Mutating a minibinder against a DinB-like protein

A lone tyrosine, carried on a loop, stands out in a site that also holds histidines, hydrophobic side chains and scattered charges. The site belongs to the target, a DinB-like domain-containing protein from Chloroflexota.

Target sequence: MTSRKQAILDRLAESRTYLDQVLDQVGDRWEQQVYSDGLGWTVRQLVAHLADAERGHYLQVTNIAEGKDLIPEDFDVERYNKRVTEKTADVTPTQAREQLATYRQQLNDWLAQLDEAKLDQKGRHASLQIMTVEQILGILSAHEHTHAADIAKALNITL

Starting minibinder, 92 residues: GLSPAERFVRRLLAGQLSYFPGLLYDVARDPEERRLFRDVARGRPFSRFTREQRRAIIDGAIAFLRELRELVRDDSTRDFLDEQIRELERLR

The predicted pose of the binder on its target:
């Protein structure tokens, strides 16, 4: 394990620990709204989004490491997220958290075996920015952390 | 079609609005600024905005990226965000 890969794993673990600590404090408020704008996600919908984002980032970095482009130039993230929200209408909090854990283990296992040079491979992130594998994984941890903080703010959770 | 600068700003705002919606509320000074960001992300050409509106869009995008940069923990991603900020500053 290289120091670069270990640093990525540590940041991913840190954001996941924070998210789990916040989610452990939700109680029964899973249908409380986190955002009043956009798709109007409740806590449950947002966690389902995070599970899908984990799966999606895994697909993006694995394809980029193989020299492939998964994300088209005209990808519409807002439209995609709307469809995911519709498709996950029946996903429970327990199911979403299990998906998050399963997808994180998959990402961690892949990263542990990844040749360090592949961290510098560039490809299109779902935000349409061209980024390295390393940078995409940095955005993944920041994305998870900020959504967790938004949940904490909406529910007045203090850790 | 879109100029390279318009395409860059559109891509940035469309992505960031989708990934960090809570941060947008923190950096937008009022609902009008939020609407400007969304209009650009959805393809409204810069020619349809006043000079003041165009400046607000660029300044808001810079402020947004600076806030995101403070949340990011790794140098590589911070360097990436710094490059995006420099590109926006050239467009001002």

Every complex described here is a computed model, and every binding outcome is predicted from those models rather than measured. Each design makes one mutation in the parent, the best binder so far.

Design 1. Problem: What does R to W at position 73, in a binder loop, do? Solution: Predicted affinity decreases. The arginine rests against target R11 and forms a salt bridge with target E14, while tryptophan keeps only the R11 contact. The lost charge pair may matter, or the bulky ring may simply suit this polar spot poorly. The parent keeps R73.

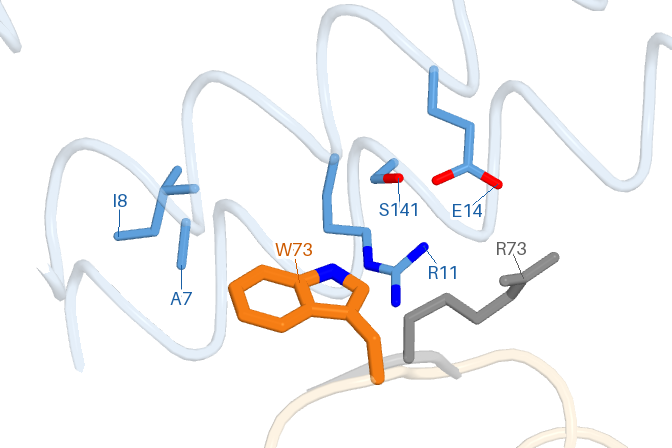
R to W at position 73, with the old side chain gray, the new one orange, and target residues including R11 and E14 blue. Here and below, any dashes link polar atoms that lie close in one sampled model; a bond that most other predictions lack is treated as absent in the text.

Design 2. Problem: How does the binder fare with F to D at position 80, in helix 5? Solution: Predicted affinity decreases sharply, and F80 stays. The phenylalanine lies across target Q129, M131 and Q135, but with aspartate the binder cannot be placed reliably. A short, charged side chain is probably a poor cover for this partly hydrophobic surface.

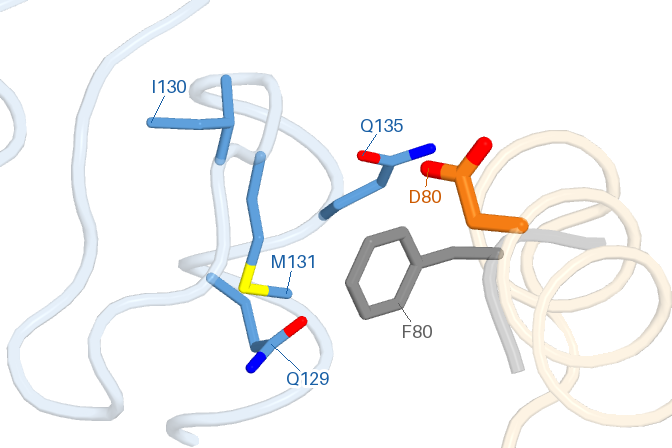
F to D at position 80, overlaid on the parent's pose, with target Q129, M131 and Q135.

Design 3. Problem: What follows from Y to H at position 25, in helix 2? Solution: Predicted affinity is about the same. Tyrosine leans on target D37, whereas histidine finds no lasting partner, and the salt bridge from binder R42 to target E78 also disappears. These losses do not explain the unchanged outcome. The mutation is not carried forward.

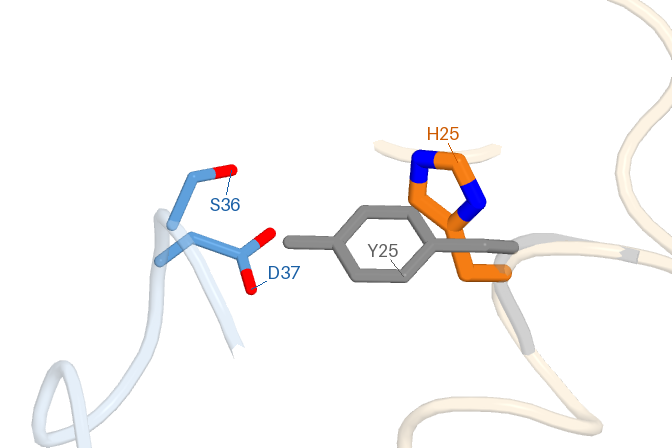
Y to H at position 25, with target S36 and D37.

Design 4. Problem: What is the effect of G to A at position 22, in helix 2? Solution: There is a large decrease in predicted affinity. Glycine just grazes target Y35 and D150, and the alanine design has no dependable binding pose. The helix may approach too closely to admit even a methyl group, or may need a backbone shape that favors glycine. G22 remains.

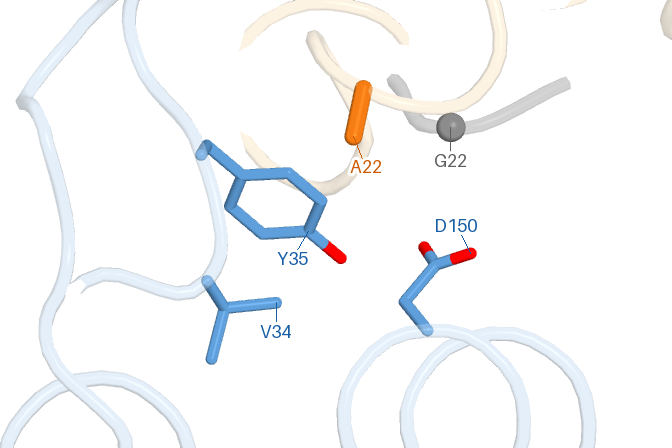
G to A at position 22, with target V34, Y35 and D150.

Design 5. Problem: What happens with G to F at position 22? Solution: Predicted affinity again decreases steeply, and the parent stands. An aromatic ring might in principle stack on target Y35, which glycine only brushes, but the binder's placement becomes uncertain. That both a small and a large side chain fare badly suggests a lack of room.

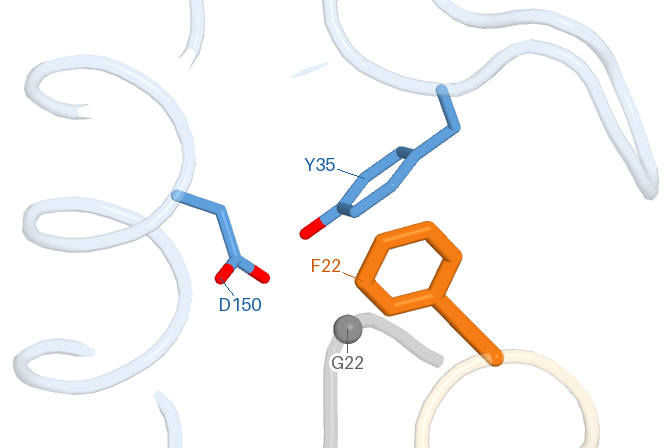
G to F at position 22, overlaid on the parent's pose, with target Y35 and D150.

Design 6. Problem: How does Y to R at position 25 compare with the parent? Solution: Predicted affinity increases, and this design becomes the parent. Tyrosine's contact with target D37 gives way to a faint touch on target Y35, which hardly explains the gain. One possibility is that the long, positive side chain complements the nearby acidic target residues D37 and D150.

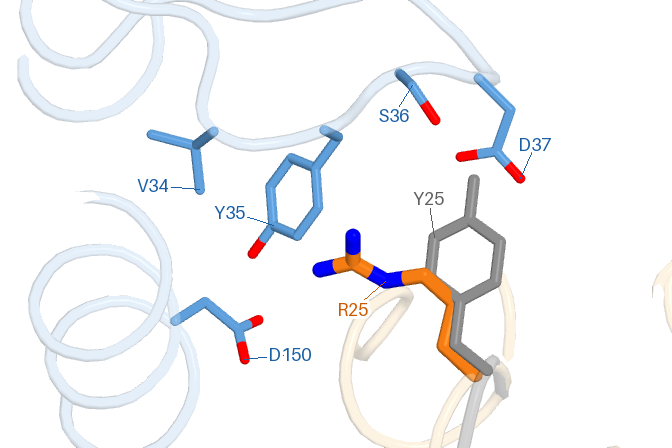
Y to R at position 25, with target Y35, D37 and D150.

Design 7. Problem: What comes of F to K at position 20, in the loop between helices 1 and 2? Solution: Predicted affinity decreases greatly. Phenylalanine nestles against target A142, H143 and T146, while lysine shifts to target H147 and pairs with D150. Binder Y19 gains a backbone hydrogen bond to target H147 but leaves H57 and A126, and binder L71 meets target H145. The new contacts apparently cannot replace the ring's packing, so F20 is kept.

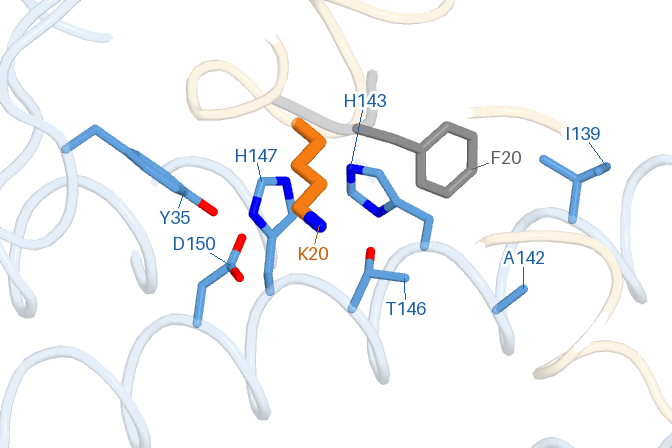
F to K at position 20, with target A142, H143, T146, H147 and D150.

Design 8. Problem: Where does R to A at position 25 lead? Solution: It brings a large decrease in predicted affinity. Although arginine only skims target Y35, the alanine design settles into no reliable pose. Since tyrosine and histidine also serve here, charge is unlikely to be the whole story, and side-chain reach may count too. R25 is retained.

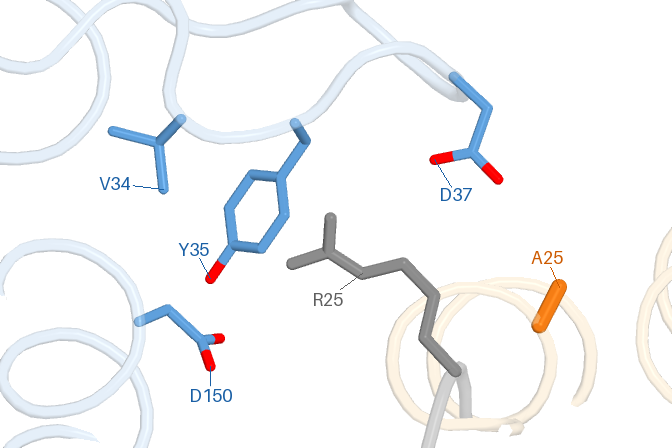
R to A at position 25, overlaid on the parent's pose, with target Y35, D37 and D150.

Design 9. Problem: What does R to W at position 42, in helix 3, change? Solution: Predicted affinity decreases, so the parent keeps R42. Arginine forms a salt bridge with target E78, which tryptophan scarcely reaches. A neutral ring presumably offers this carboxylate less than a flexible, positive side chain does.

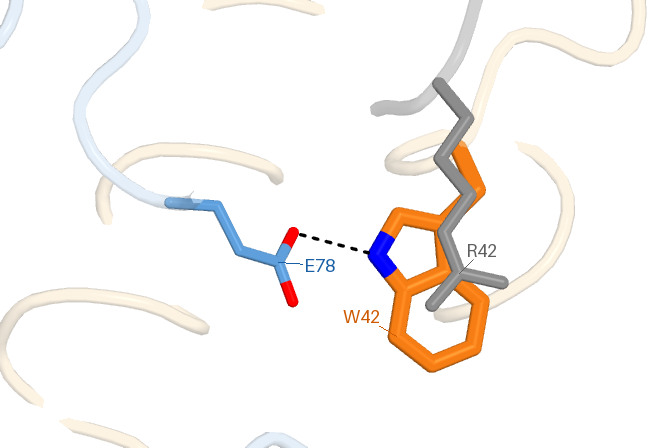
R to W at position 42, with target E78.

Design 10. Problem: How does the binder respond to S to D at position 76, in helix 5? Solution: Predicted affinity decreases by a wide margin. Aspartate preserves serine's hydrogen bonding to target Q135, backbone bond included, and adds packing there, while binder D74 gains a salt bridge with target R11. However, the new carboxylate sits close to target E134, and repulsion likely outweighs those additions. S76 stays.

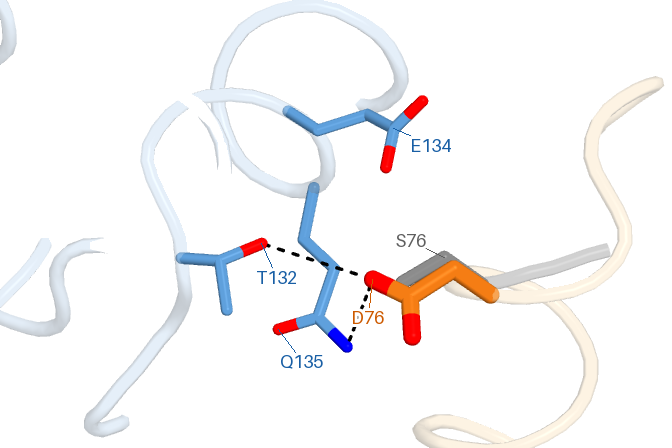
S to D at position 76, with target T132, E134 and Q135.

Design 11. Problem: What does G to F at position 22 do now that the parent carries R25? Solution: The decrease in predicted affinity is large once more. Glycine's light contacts with target Y35 and D150 vanish, and phenylalanine makes no stable ones of its own. The preference for glycine seems to hold with either tyrosine or arginine at position 25, and the mutation is dropped.

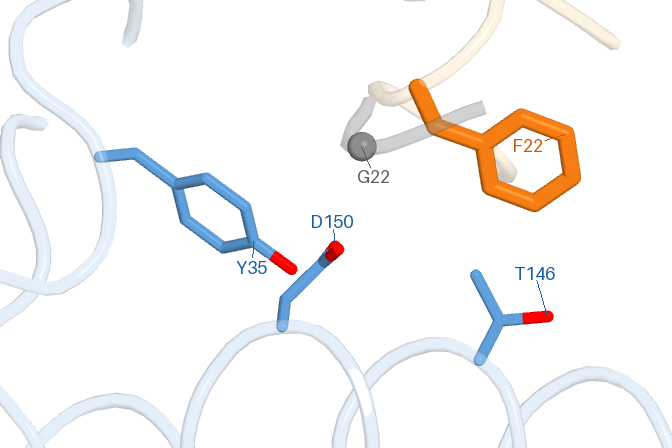
G to F at position 22, with target Y35, T146 and D150.

Design 12. Problem: What results from F to R at position 80? Solution: Predicted affinity holds roughly level, and the parent is unchanged. Arginine still lies against target M131 and now hydrogen bonds to Q129, though the Q135 contact goes. Binder Y19 also loses target A126, and binder D74 loses target R11. Unlike aspartate, arginine has a long hydrocarbon stem, which may stand in for the ring.

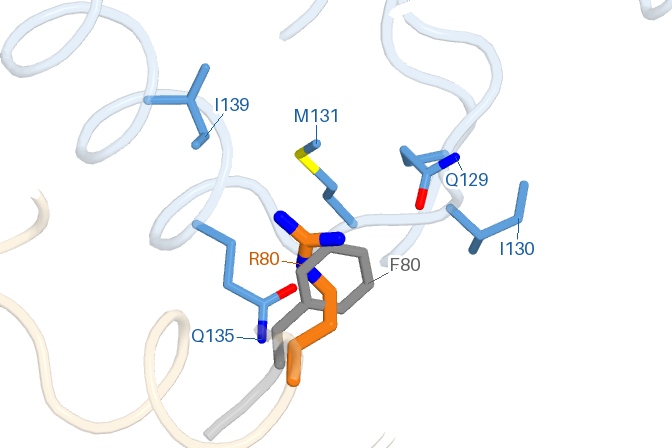
F to R at position 80, with target Q129, M131 and Q135.

Design 13. Problem: What is the effect of Y to M at position 19, at the end of helix 1? Solution: Predicted affinity increases greatly, making this design the parent. Tyrosine contacts target H57, V77, H125, A126 and H143. Methionine keeps H125 and H143, gives up the others, and adds packing on target I139 and a backbone hydrogen bond to target H147. Its flexible, nonpolar chain probably fits among the histidines better than a rigid ring, letting the backbone settle.

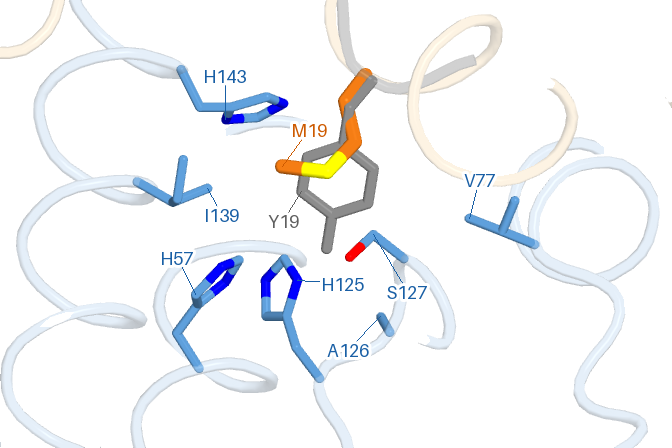
Y to M at position 19, with target H57, V77, H125, I139 and H143.

Design 14. Problem: What happens with R to E at position 73? Solution: Predicted affinity barely moves. In this parent, arginine rests on target R11 without a salt bridge to E14. Glutamate keeps the R11 contact despite the like charge of E14 nearby, while binder L71 loses target T146. Charge seems to matter little here, which points toward bulk or shape as tryptophan's earlier drawback. R73 remains.

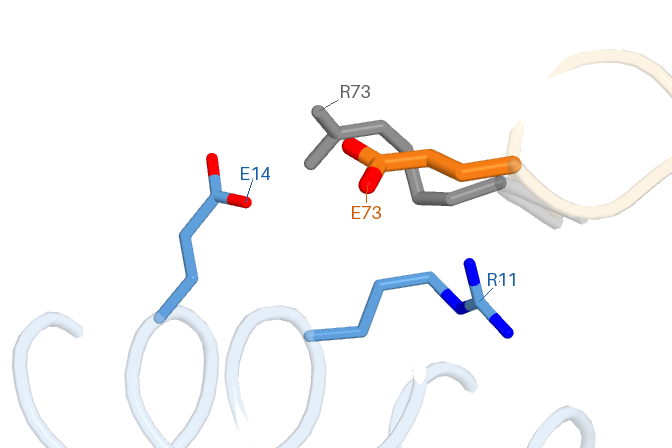
R to E at position 73, with target R11 and E14.

Design 15. Problem: How does A to K at position 14, in helix 1, fare? Solution: There is no clear change in predicted affinity. Alanine lightly touches target V77, whereas lysine lies against target D76 without forming a salt bridge. The contact may be too peripheral to add much, and the mutation is not adopted.

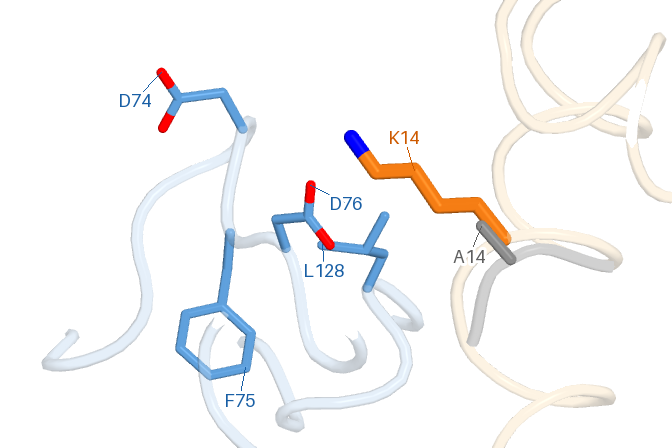
A to K at position 14, with target D74, F75, D76 and L128.

Design 16. Problem: What follows from F to Q at position 8, in helix 1? Solution: Predicted affinity decreases. Neither side chain makes a consistent contact with the target, so the interface offers no explanation. Phenylalanine may help hold the binder's own helices together, a job less suited to polar glutamine. F8 is kept.

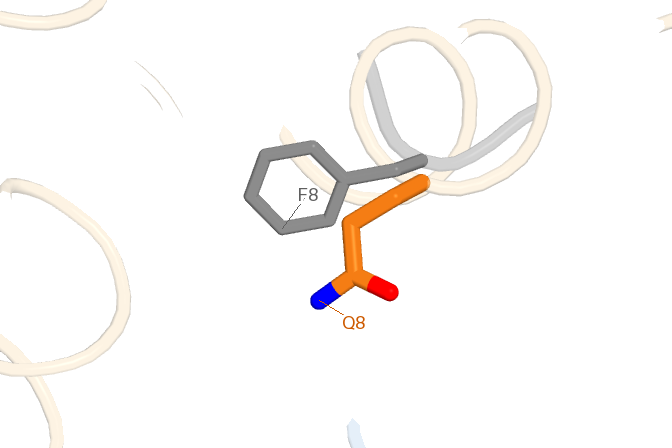
F to Q at position 8, with no target residue near enough to be drawn.

Design 17. Problem: What comes of F to L at position 20? Solution: Predicted affinity decreases sharply, and F20 stays. Leucine retains the contacts with target H143 and T146 but misses A142, and binder G22 loses its backbone hydrogen bond to target D150. Together with the lysine result, this suggests that the patch needs the size and flat shape of the ring as well as its hydrophobicity.

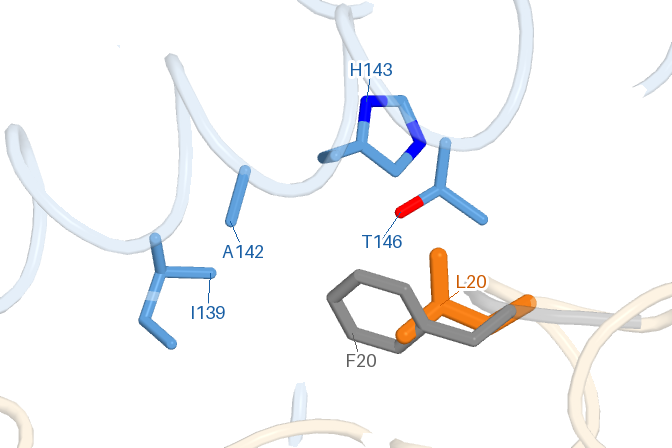
F to L at position 20, with target I139, A142, H143 and T146.

Design 18. Problem: What does R to H at position 11, in the binder's helix 1, do? Solution: Predicted affinity is essentially unchanged. Both side chains lean on target L128, although binder L71 loses its contact with target T146. Either residue appears able to cover the leucine, and the parent keeps its arginine.

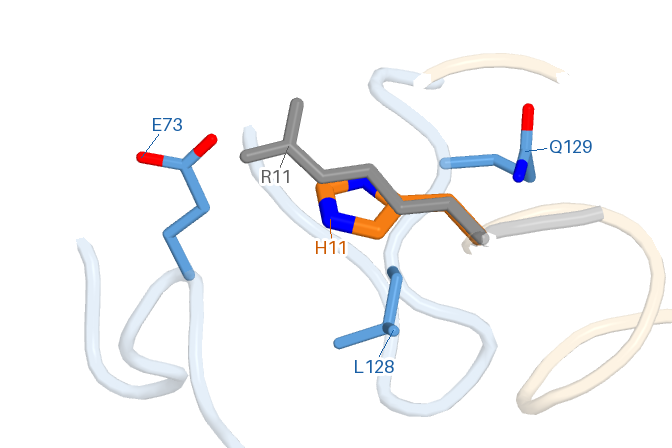
R to H at position 11 of the binder, with target E73, L128 and Q129.

The best binder overall is design 13, which combines Y to R at position 25 with Y to M at position 19. Its predicted affinity is far higher than that of the starting binder, and its interface is modeled with confidence. In this complex, binder R25 forms a salt bridge with target D37.

Final sequence: GLSPAERFVRRLLAGQLSMFPGLLRDVARDPEERRLFRDVARGRPFSRFTREQRRAIIDGAIAFLRELRELVRDDSTRDFLDEQIRELERLR

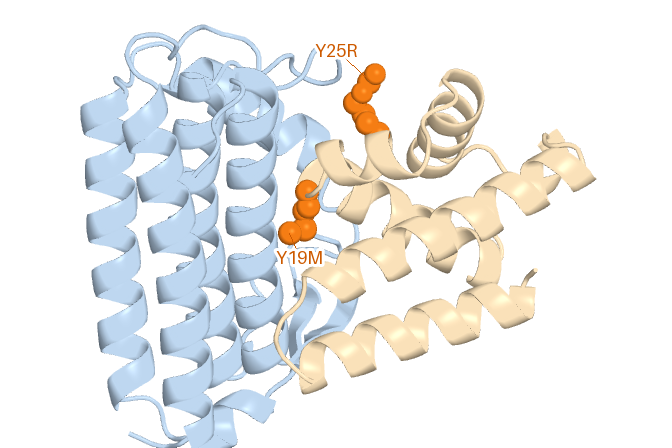
The whole final complex, with the target pale blue, the binder pale orange, and the mutated side chains M19 and R25 as orange spheres.

What does this target want from a binder? The predictions favor an interface centered on binder positions 19 to 22. Flexible, nonpolar M19 fits against target H125, I139 and H143, and aromatic F20 covers target A142, H143 and T146. P21, which is never varied, meets target Y35 and H147, while G22 brings the backbone up to target D150.

Around this center, the models favor complementary charges: binder R25 with target D37, binder R42 with target E78, and the untested binder D26 with target K153. In helix 5, they favor small, neutral S76 beside target Q135, and phenylalanine or arginine at position 80 to cover target M131. Binder positions 11, 14 and 73 accept histidine, lysine and glutamate, respectively, without gain.

For predicted affinity, the things to avoid are a side chain at position 22, lysine or leucine at 20, alanine at 25, aspartate at 76 or 80, and tryptophan at 42 or 73. The predictions also favor keeping binder F8, even though it has no steady partner on the target.